# Side-chain replacements in a minibinder modelled against HmoA

A glutamine stood out among the small and hydrophobic side chains of this largely helical site on the bacterial heme-degrading monooxygenase HmoA, with a histidine to one side and a glutamate to the other. A 79-residue minibinder met the site with its first two helices. All structures and binding outcomes here were computed, and none was measured.

Target sequence: MVLEVADLRAADGGGEAFESTIRHGLDAVLSTSRGFVGYQLRRSVESPDRYLLMIEWASVEDHTVGFRESAAYEQWSAIVRPVFRGAPNVEHFALRASSTSER

Starting binder: DEFKLELMDRIIGGMLKYLEKKKDYSPETVRRNLDLLMSQFKSLGFEAETDEELLELVRKIDPKYVEAIEKLIEIAKQQ

In silico complex, binder last:
């Protein structure tokens, strides 16, 4: 399990239009990709045009080889390229510790 | 709905770009991509369960893709 973290800038400054594009693109194009586990989209409080798209993959290779060499990659690129300002910064992270507390 | 039509336009374009880059127009590959396209449109709320319905929908989305999709449908039927 690895977490892809894409640091994004919304070309339109952010909001529902940008968020809807990302959600529908993920649901229509990425959610059926081999190794896709799930995602979170978080908006920066300090910089409202900045988002982190966090996608969990079963392995780095599912993202960097499987997805990147598929039709889904071209389709995803076509959906999101018009709404990103610049290229996203993408890195992968392994889980080392976590906790959940509900009250 | 104009928003979802734009997404579908981009999805068609991405599929066509992928096929052109791979240069793999085998009937099996083409059929898989056409079926995937139908499934993706359905997830956006637009039903197309036959090749004829797919062409009708593509014509509404962006007429410039119709000829390309017609050719892919012909290839997919050559199994």

Each mutant was compared with its parent, the best design up to that point. Replacements were always in the binder, and the residues they touched belong to the target.

## Leu7Glu and Met15Ala

The first mutant carried glutamate in place of Leu7 and alanine in place of Met15, both on helix 1. Leu7 had rested against target His24, while Met15 grazed Gln75. The predicted effect was strongly unfavorable for binding. No reliable pose emerged, possibly because a carboxylate was costly to bury where leucine had sat.

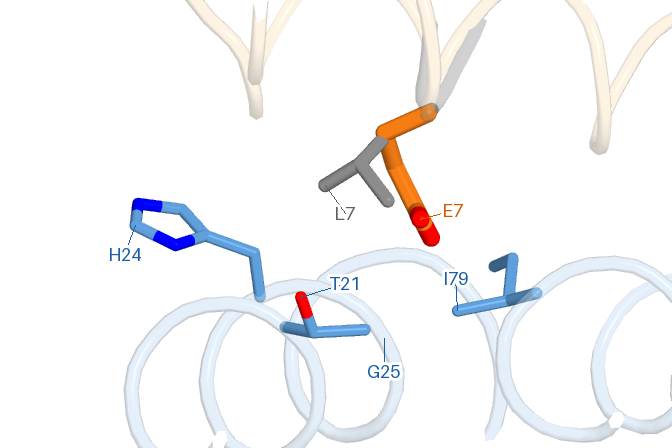
Glutamate (orange) in place of Leu7 (gray) is overlaid on the parent's pose near target Thr21, His24 and Ile79 (blue). These views use one predicted model apiece and draw its polar contacts as dashes; the discussion ignores those that don't recur across predictions.

## Arg10Thr, Tyr18Ile and Asn33His

Threonine stood in place of Arg10, isoleucine in place of Tyr18 and histidine in place of Asn33. Arg10 had lain across target Ala78, Ile79 and Pro82, hydrogen-bonding to the Ile79 backbone. Tyr18 had covered Ser70, Ala71 and Glu74, and Asn33 on helix 2 had brushed Ala71. Predicted engagement of the target waned sharply. The binder could not be placed reliably, perhaps because short, branched side chains could not span either patch.

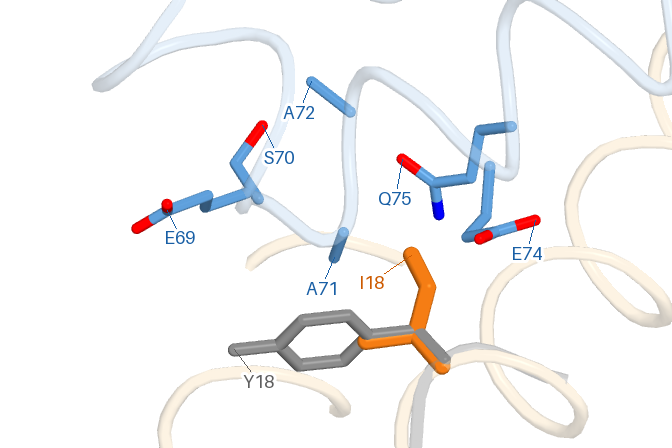
Isoleucine in place of Tyr18 is overlaid on the parent's pose near target Ser70, Ala71 and Glu74.

## Arg10Trp and Lys17Arg

Tryptophan in place of Arg10, the partner of the target Ile79 backbone, accompanied arginine in place of Lys17, which had formed a salt bridge with Glu74. Introducing the pair greatly decreased predicted affinity. No dependable pose was found. Since position 17 stayed positive, the rigid indole at 10 seemed the likelier cause.

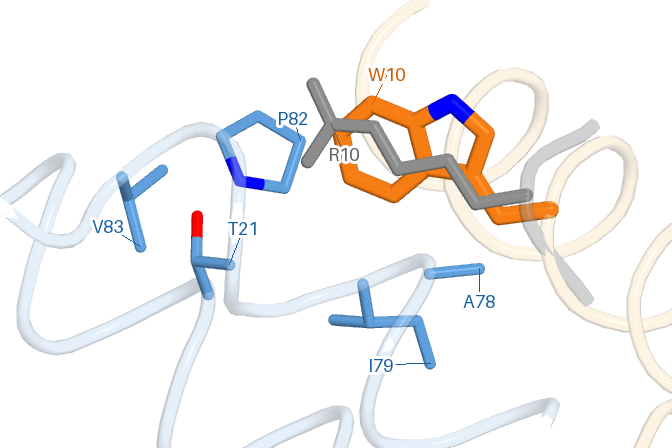
Tryptophan in place of Arg10 is shown with target Ala78, Ile79 and Pro82.

## Ile11Met, Met15Leu and Ser43Asn

This mutant had methionine in place of Ile11, leucine in place of Met15 and asparagine in place of Ser43. Ile11 had contacted target Val29, Gln75 and Ile79, whereas Met15 only grazed Gln75 and Ser43, on helix 2, grazed Ala28. If these replacements went ahead, the parent was expected to be outperformed as a binder.

Met11 kept Val29, Ile79 and a backbone hydrogen bond to Gln75, although packing against that glutamine lapsed. Leu15 brushed Ala71 and Gln75, and Asn43 settled against Ala28. A more flexible hydrophobe at 11 or fuller cover of Ala28 may have helped. All three replacements were carried forward.

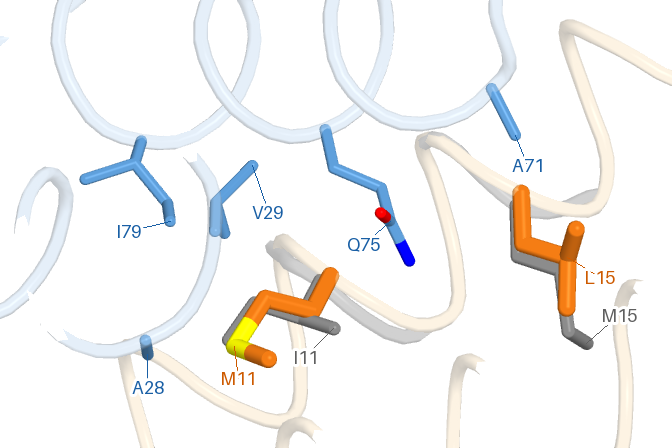
Methionine in place of Ile11 and leucine in place of Met15 are shown with target Val29, Ala71, Gln75 and Ile79.

## Phe3Leu, Arg10Ala and Gln40Asn

Leucine was put in place of Phe3, alanine in place of Arg10 and asparagine in place of Gln40. Phe3, early in helix 1, had covered target Ser20, Thr21 and His24, and Arg10 had reached Pro82. Gln40 on helix 2 had touched Ala28 and hydrogen-bonded to Gln75. The model suggested lower affinity than before.

Leu3 lost His24, Ala10 lost Pro82 and the Ile79 hydrogen bond, and Asn40 kept only the Gln75 bond. Elsewhere in the binder, Asn43 gained a hydrogen bond to the Ala28 backbone, but Met11 lost its bond and Lys17 its salt bridge. Shortening three side chains probably loosened the interface.

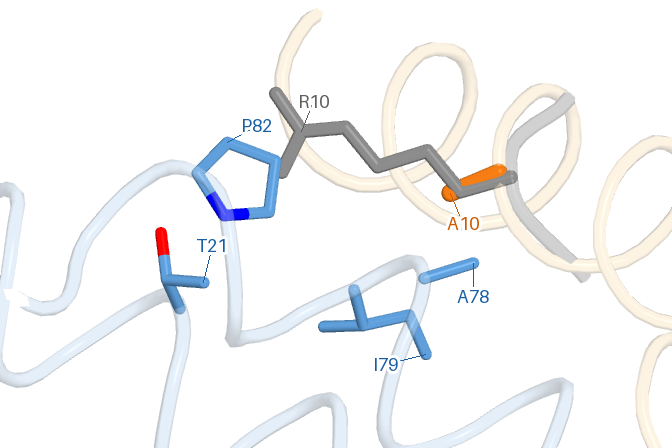
Alanine in place of Arg10 is shown with target Ala78, Ile79 and Pro82.

## Lys17Val and Gln40Asp

Valine in place of Lys17 and aspartate in place of Gln40 altered the partners of target Glu74 and Gln75, respectively. With both installed, the binder was predicted to be far inferior. Its pose was uncertain, plausibly because valine could form no salt bridge and aspartate brought charge close to nonpolar Ala28.

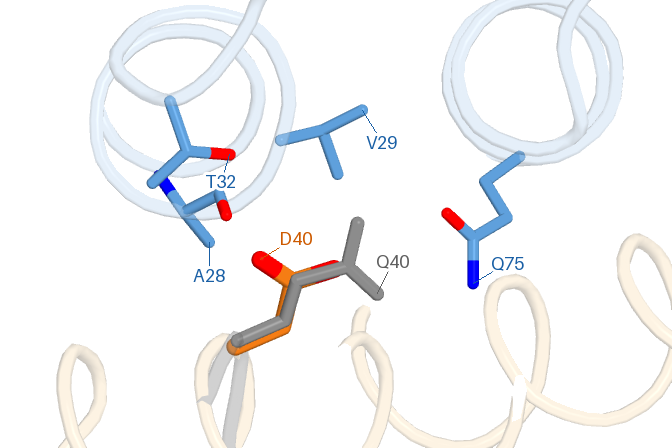
Aspartate in place of Gln40 is overlaid on the parent's pose near target Ala28, Val29 and Gln75.

## Gly14His and Leu44Trp

Histidine in place of Gly14 came with tryptophan in place of Leu44. Gly14 on helix 1 had skimmed target Glu74, Gln75 and Ala78, and Leu44 on helix 2 had leaned on His24 and Ala28. The computed effect on binding was highly unfavorable. No convincing complex formed, suggesting that one or both rings lacked room.

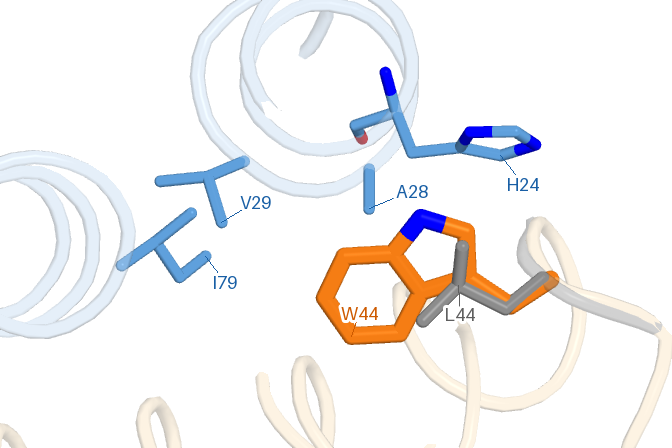
Tryptophan in place of Leu44 is overlaid on the parent's pose near target His24 and Ala28.

## Leu15Gln and Leu36Glu

Glutamine stood in place of Leu15, which had brushed target Ala71 and Gln75, and glutamate in place of Leu36, which had brushed Thr32 from helix 2. Modelled engagement of the target waned. Gln15 hydrogen-bonded to Gln75, while Glu36 found no lasting partner. The new bond may not have repaid the loss of two hydrophobic side chains.

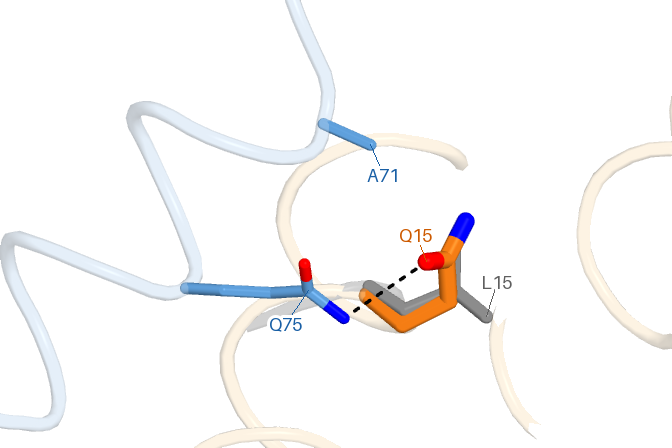
Glutamine in place of Leu15 is shown with target Ala71 and Gln75.

## Leu7Tyr and Leu44Ile

Tyrosine in place of Leu7 was paired with isoleucine in place of Leu44. Both leucines had contacted target His24, and Leu44 also Ala28. Introducing these replacements decreased predicted affinity steeply. Tyr7 gained hydrogen bonds to the side chain and backbone of Thr21, but Ile44 lost His24, binder Phe3 lost Ser20 and Thr21, and binder Met11 lost Val29. The altered shapes probably disturbed neighboring packing.

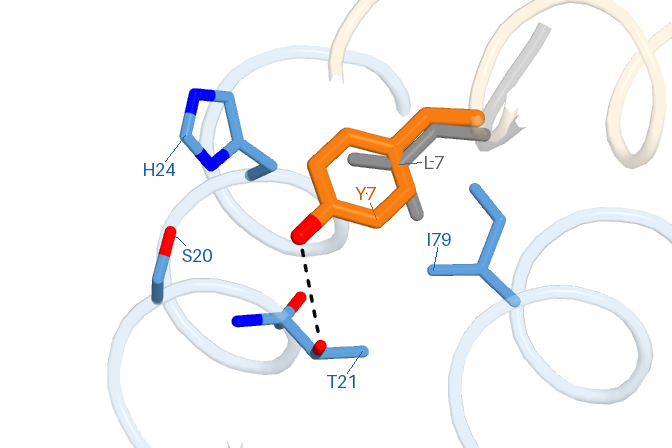
Tyrosine in place of Leu7 is shown with target Ser20, Thr21 and His24.

## Met11Ile, Lys17Asp and Gln40Thr

This mutant had isoleucine in place of Met11, aspartate in place of Lys17 and threonine in place of Gln40. Met11 had contacted target Val29 and Ile79, while Lys17 paired with Glu74 and Gln40 with Gln75. If these went ahead, the parent was predicted to be by far the better binder. The pose was unresolved, with repulsion between Asp17 and target Glu74 and the short reach of Thr40 both plausible causes.

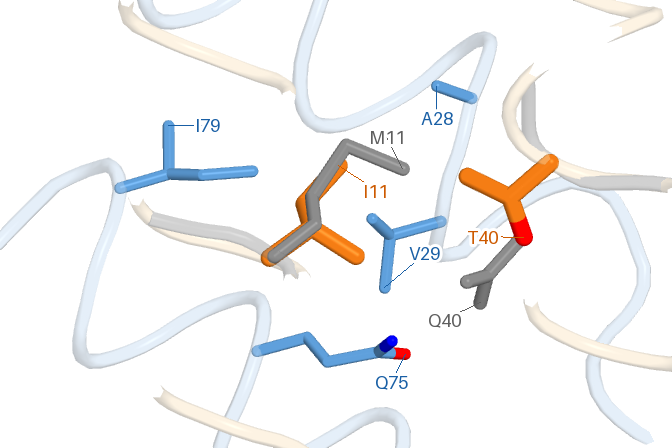
Threonine in place of Gln40 and isoleucine in place of Met11 are overlaid on the parent's pose near target Val29, Gln75 and Ile79.

## Phe3Thr and Asn43Leu

Threonine was put in place of Phe3, which had covered target Ser20, Thr21 and His24, and leucine in place of Asn43, which had rested on Ala28. The model suggested that this left affinity higher than before.

Thr3 merely grazed Ser20 and Thr21, but binder Leu7 now reached Thr21. Leu43 held Ala28, while binder Gln40 withdrew from it. Leucine may have suited the alanine methyl better than an amide did, although neither replacement was tested alone. Both entered the new parent.

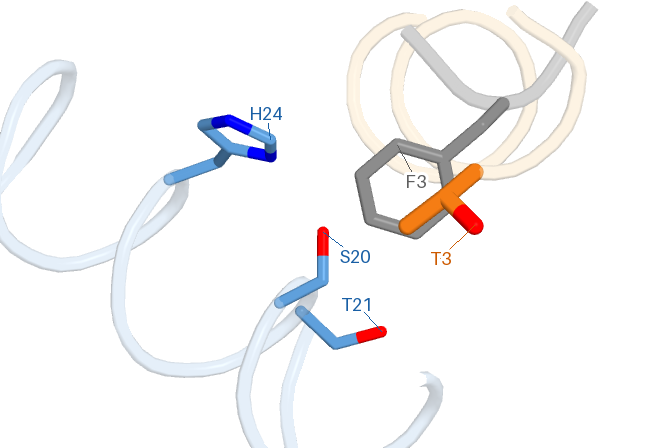
Threonine in place of Phe3 is shown with target Ser20, Thr21 and His24.

## Arg10Ala, Ser39Thr and Leu43Asn

Alanine stood in place of Arg10, threonine in place of Ser39 and asparagine in place of Leu43. Arg10 had spanned target Ala78, Ile79 and Pro82, Leu43 had covered Ala28, and Ser39 on helix 2 had lacked a consistent partner. With these installed, the binder was expected to be inferior. Ala10 lost Pro82 and the backbone bond, Asn43 made only glancing contacts, Thr39 stayed unengaged, and binder Met11 left Ile79. Thinner packing on both helices was the likely cost.

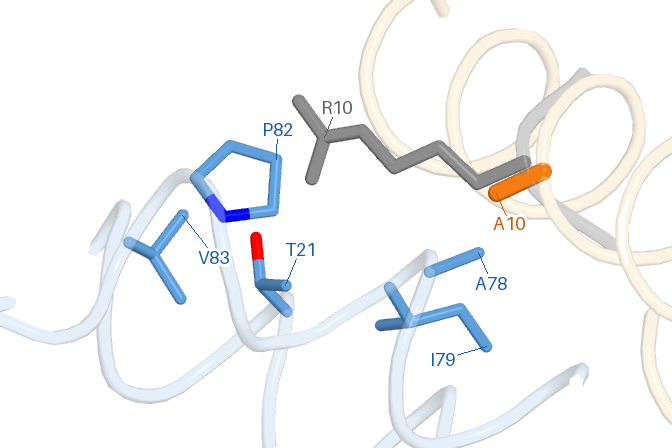
Alanine in place of Arg10 is shown with target Ala78, Ile79, Pro82 and Val83.

## Thr3Leu, Leu7Ile and Leu43Asn

Leucine in place of Thr3 joined isoleucine in place of Leu7 and asparagine in place of Leu43. Thr3 had grazed target Ser20 and Thr21, Leu7 had contacted Thr21, His24 and Ile79, and Leu43 had covered Ala28. The predicted effect was neutral for binding. Ile7 kept the same partners and Leu3 met Ser20. Asn43 touched the target only lightly, but binder Met11 and Gln40 took up Ala28, perhaps compensating. The parent was retained.

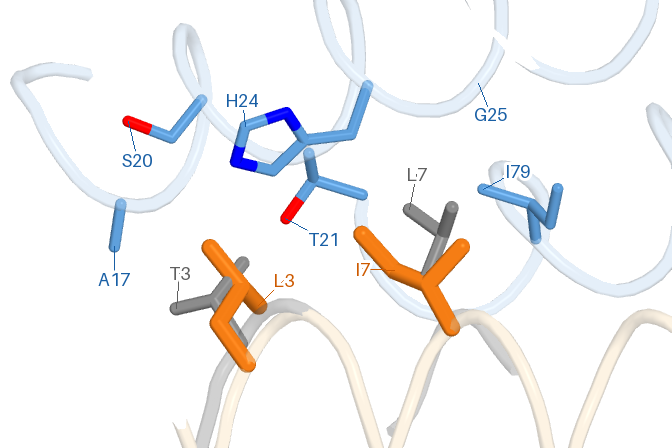
Isoleucine in place of Leu7 and leucine in place of Thr3 are shown with target Ser20, Thr21, His24 and Ile79.

## Arg10Ala and Leu43Asn

Alanine in place of Arg10 and asparagine in place of Leu43 again altered the contacts around target Ile79 and Ala28, this time with Ser39 intact. Computed engagement of the target waned. Ala10 lost Pro82 and the backbone bond, and Asn43 only brushed Asp27. Because Asn43 had been tolerated in the preceding mutant, the missing arginine seemed the likelier cause.

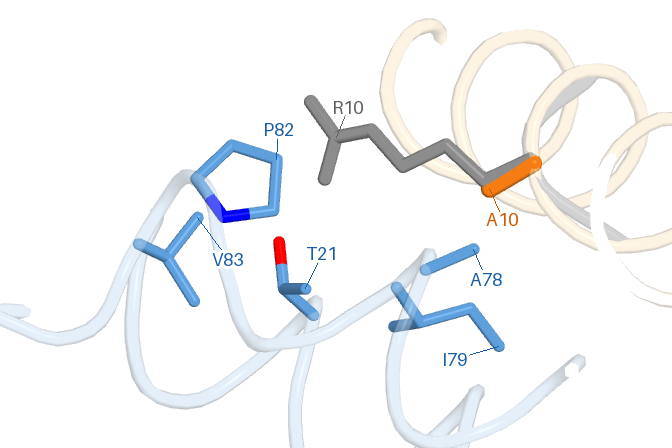
Alanine in place of Arg10 is shown with target Thr21, Ala78, Ile79 and Pro82.

## Thr3Leu, Glu6Tyr and Gln40Thr

This mutant carried leucine in place of Thr3, tyrosine in place of Glu6 and threonine in place of Gln40. Thr3 had grazed target Ser20 and Thr21, Glu6 on helix 1 had made no lasting contact, and Gln40 had bonded to Gln75. Introducing the three decreased modelled affinity.

Leu3 covered Ser20, Thr21 and His24, and Tyr6 hydrogen-bonded to the Ile79 backbone, but binder Arg10 lost its own bond there. Thr40 met Ala28 instead of Gln75. The added packing apparently did not offset the lost bonds.

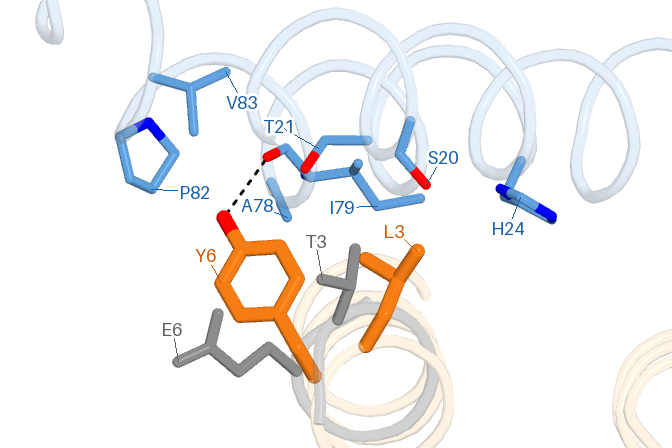
Leucine in place of Thr3 and tyrosine in place of Glu6 are shown with target Ser20, Thr21, His24 and Ile79.

## Leu7Ile and Gln40Thr

Isoleucine stood in place of Leu7, which had contacted target Thr21, His24 and Ile79, and threonine in place of Gln40, the partner of Gln75. If both went ahead, the parent was expected to be much the better binder. Thr40 lost the Gln75 bond and Ile7 lost Thr21, while binder Met11 and Leu43 lost Val29 and Ala28, respectively. Ile7 had been tolerated in another combination, so suspicion fell mainly on Thr40.

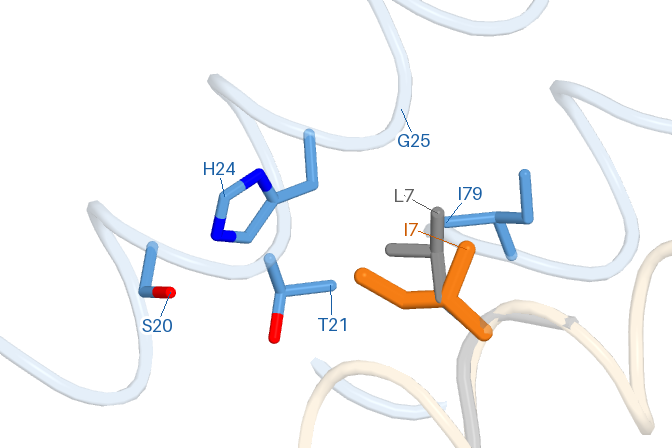
Isoleucine in place of Leu7 is shown with target Thr21, His24 and Ile79.

## The final design and the preferences of the site

The best design had threonine in place of Phe3, methionine in place of Ile11, and leucine in place of both Met15 and Ser43. It was predicted to bind far better than the starting design, with a confidently modelled interface.

Final binder: DETKLELMDRMIGGLLKYLEKKKDYSPETVRRNLDLLMSQFKLLGFEAETDEELLELVRKIDPKYVEAIEKLIEIAKQQ

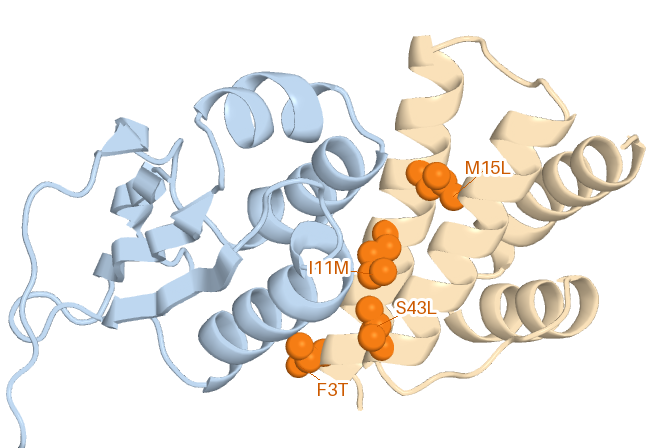
The final complex is shown with the target in pale blue, the binder in pale orange and side chains differing from the start as orange spheres.

The predictions favored aliphatic side chains at binder positions 7, 11, 43 and 44, covering target Thr21, His24, Ala28, Val29 and Ile79. Around these they favored long polar side chains: Arg10 for Pro82 and the Ile79 backbone, Gln40 for Gln75, and Lys17 for Glu74, which binder Tyr18 and Lys21 also engaged. Position 3 did not need a ring.

Because replacements always came in groups, individual contributions remained inferences. On that footing, the predictions argued against charge or a ring at 7, added bulk at 14 or 44, polar residues at 15 or 36, loss of the positive charge at 17, and shortening Arg10 or Gln40. New hydrogen bonds were not favored when they came at the expense of existing contacts.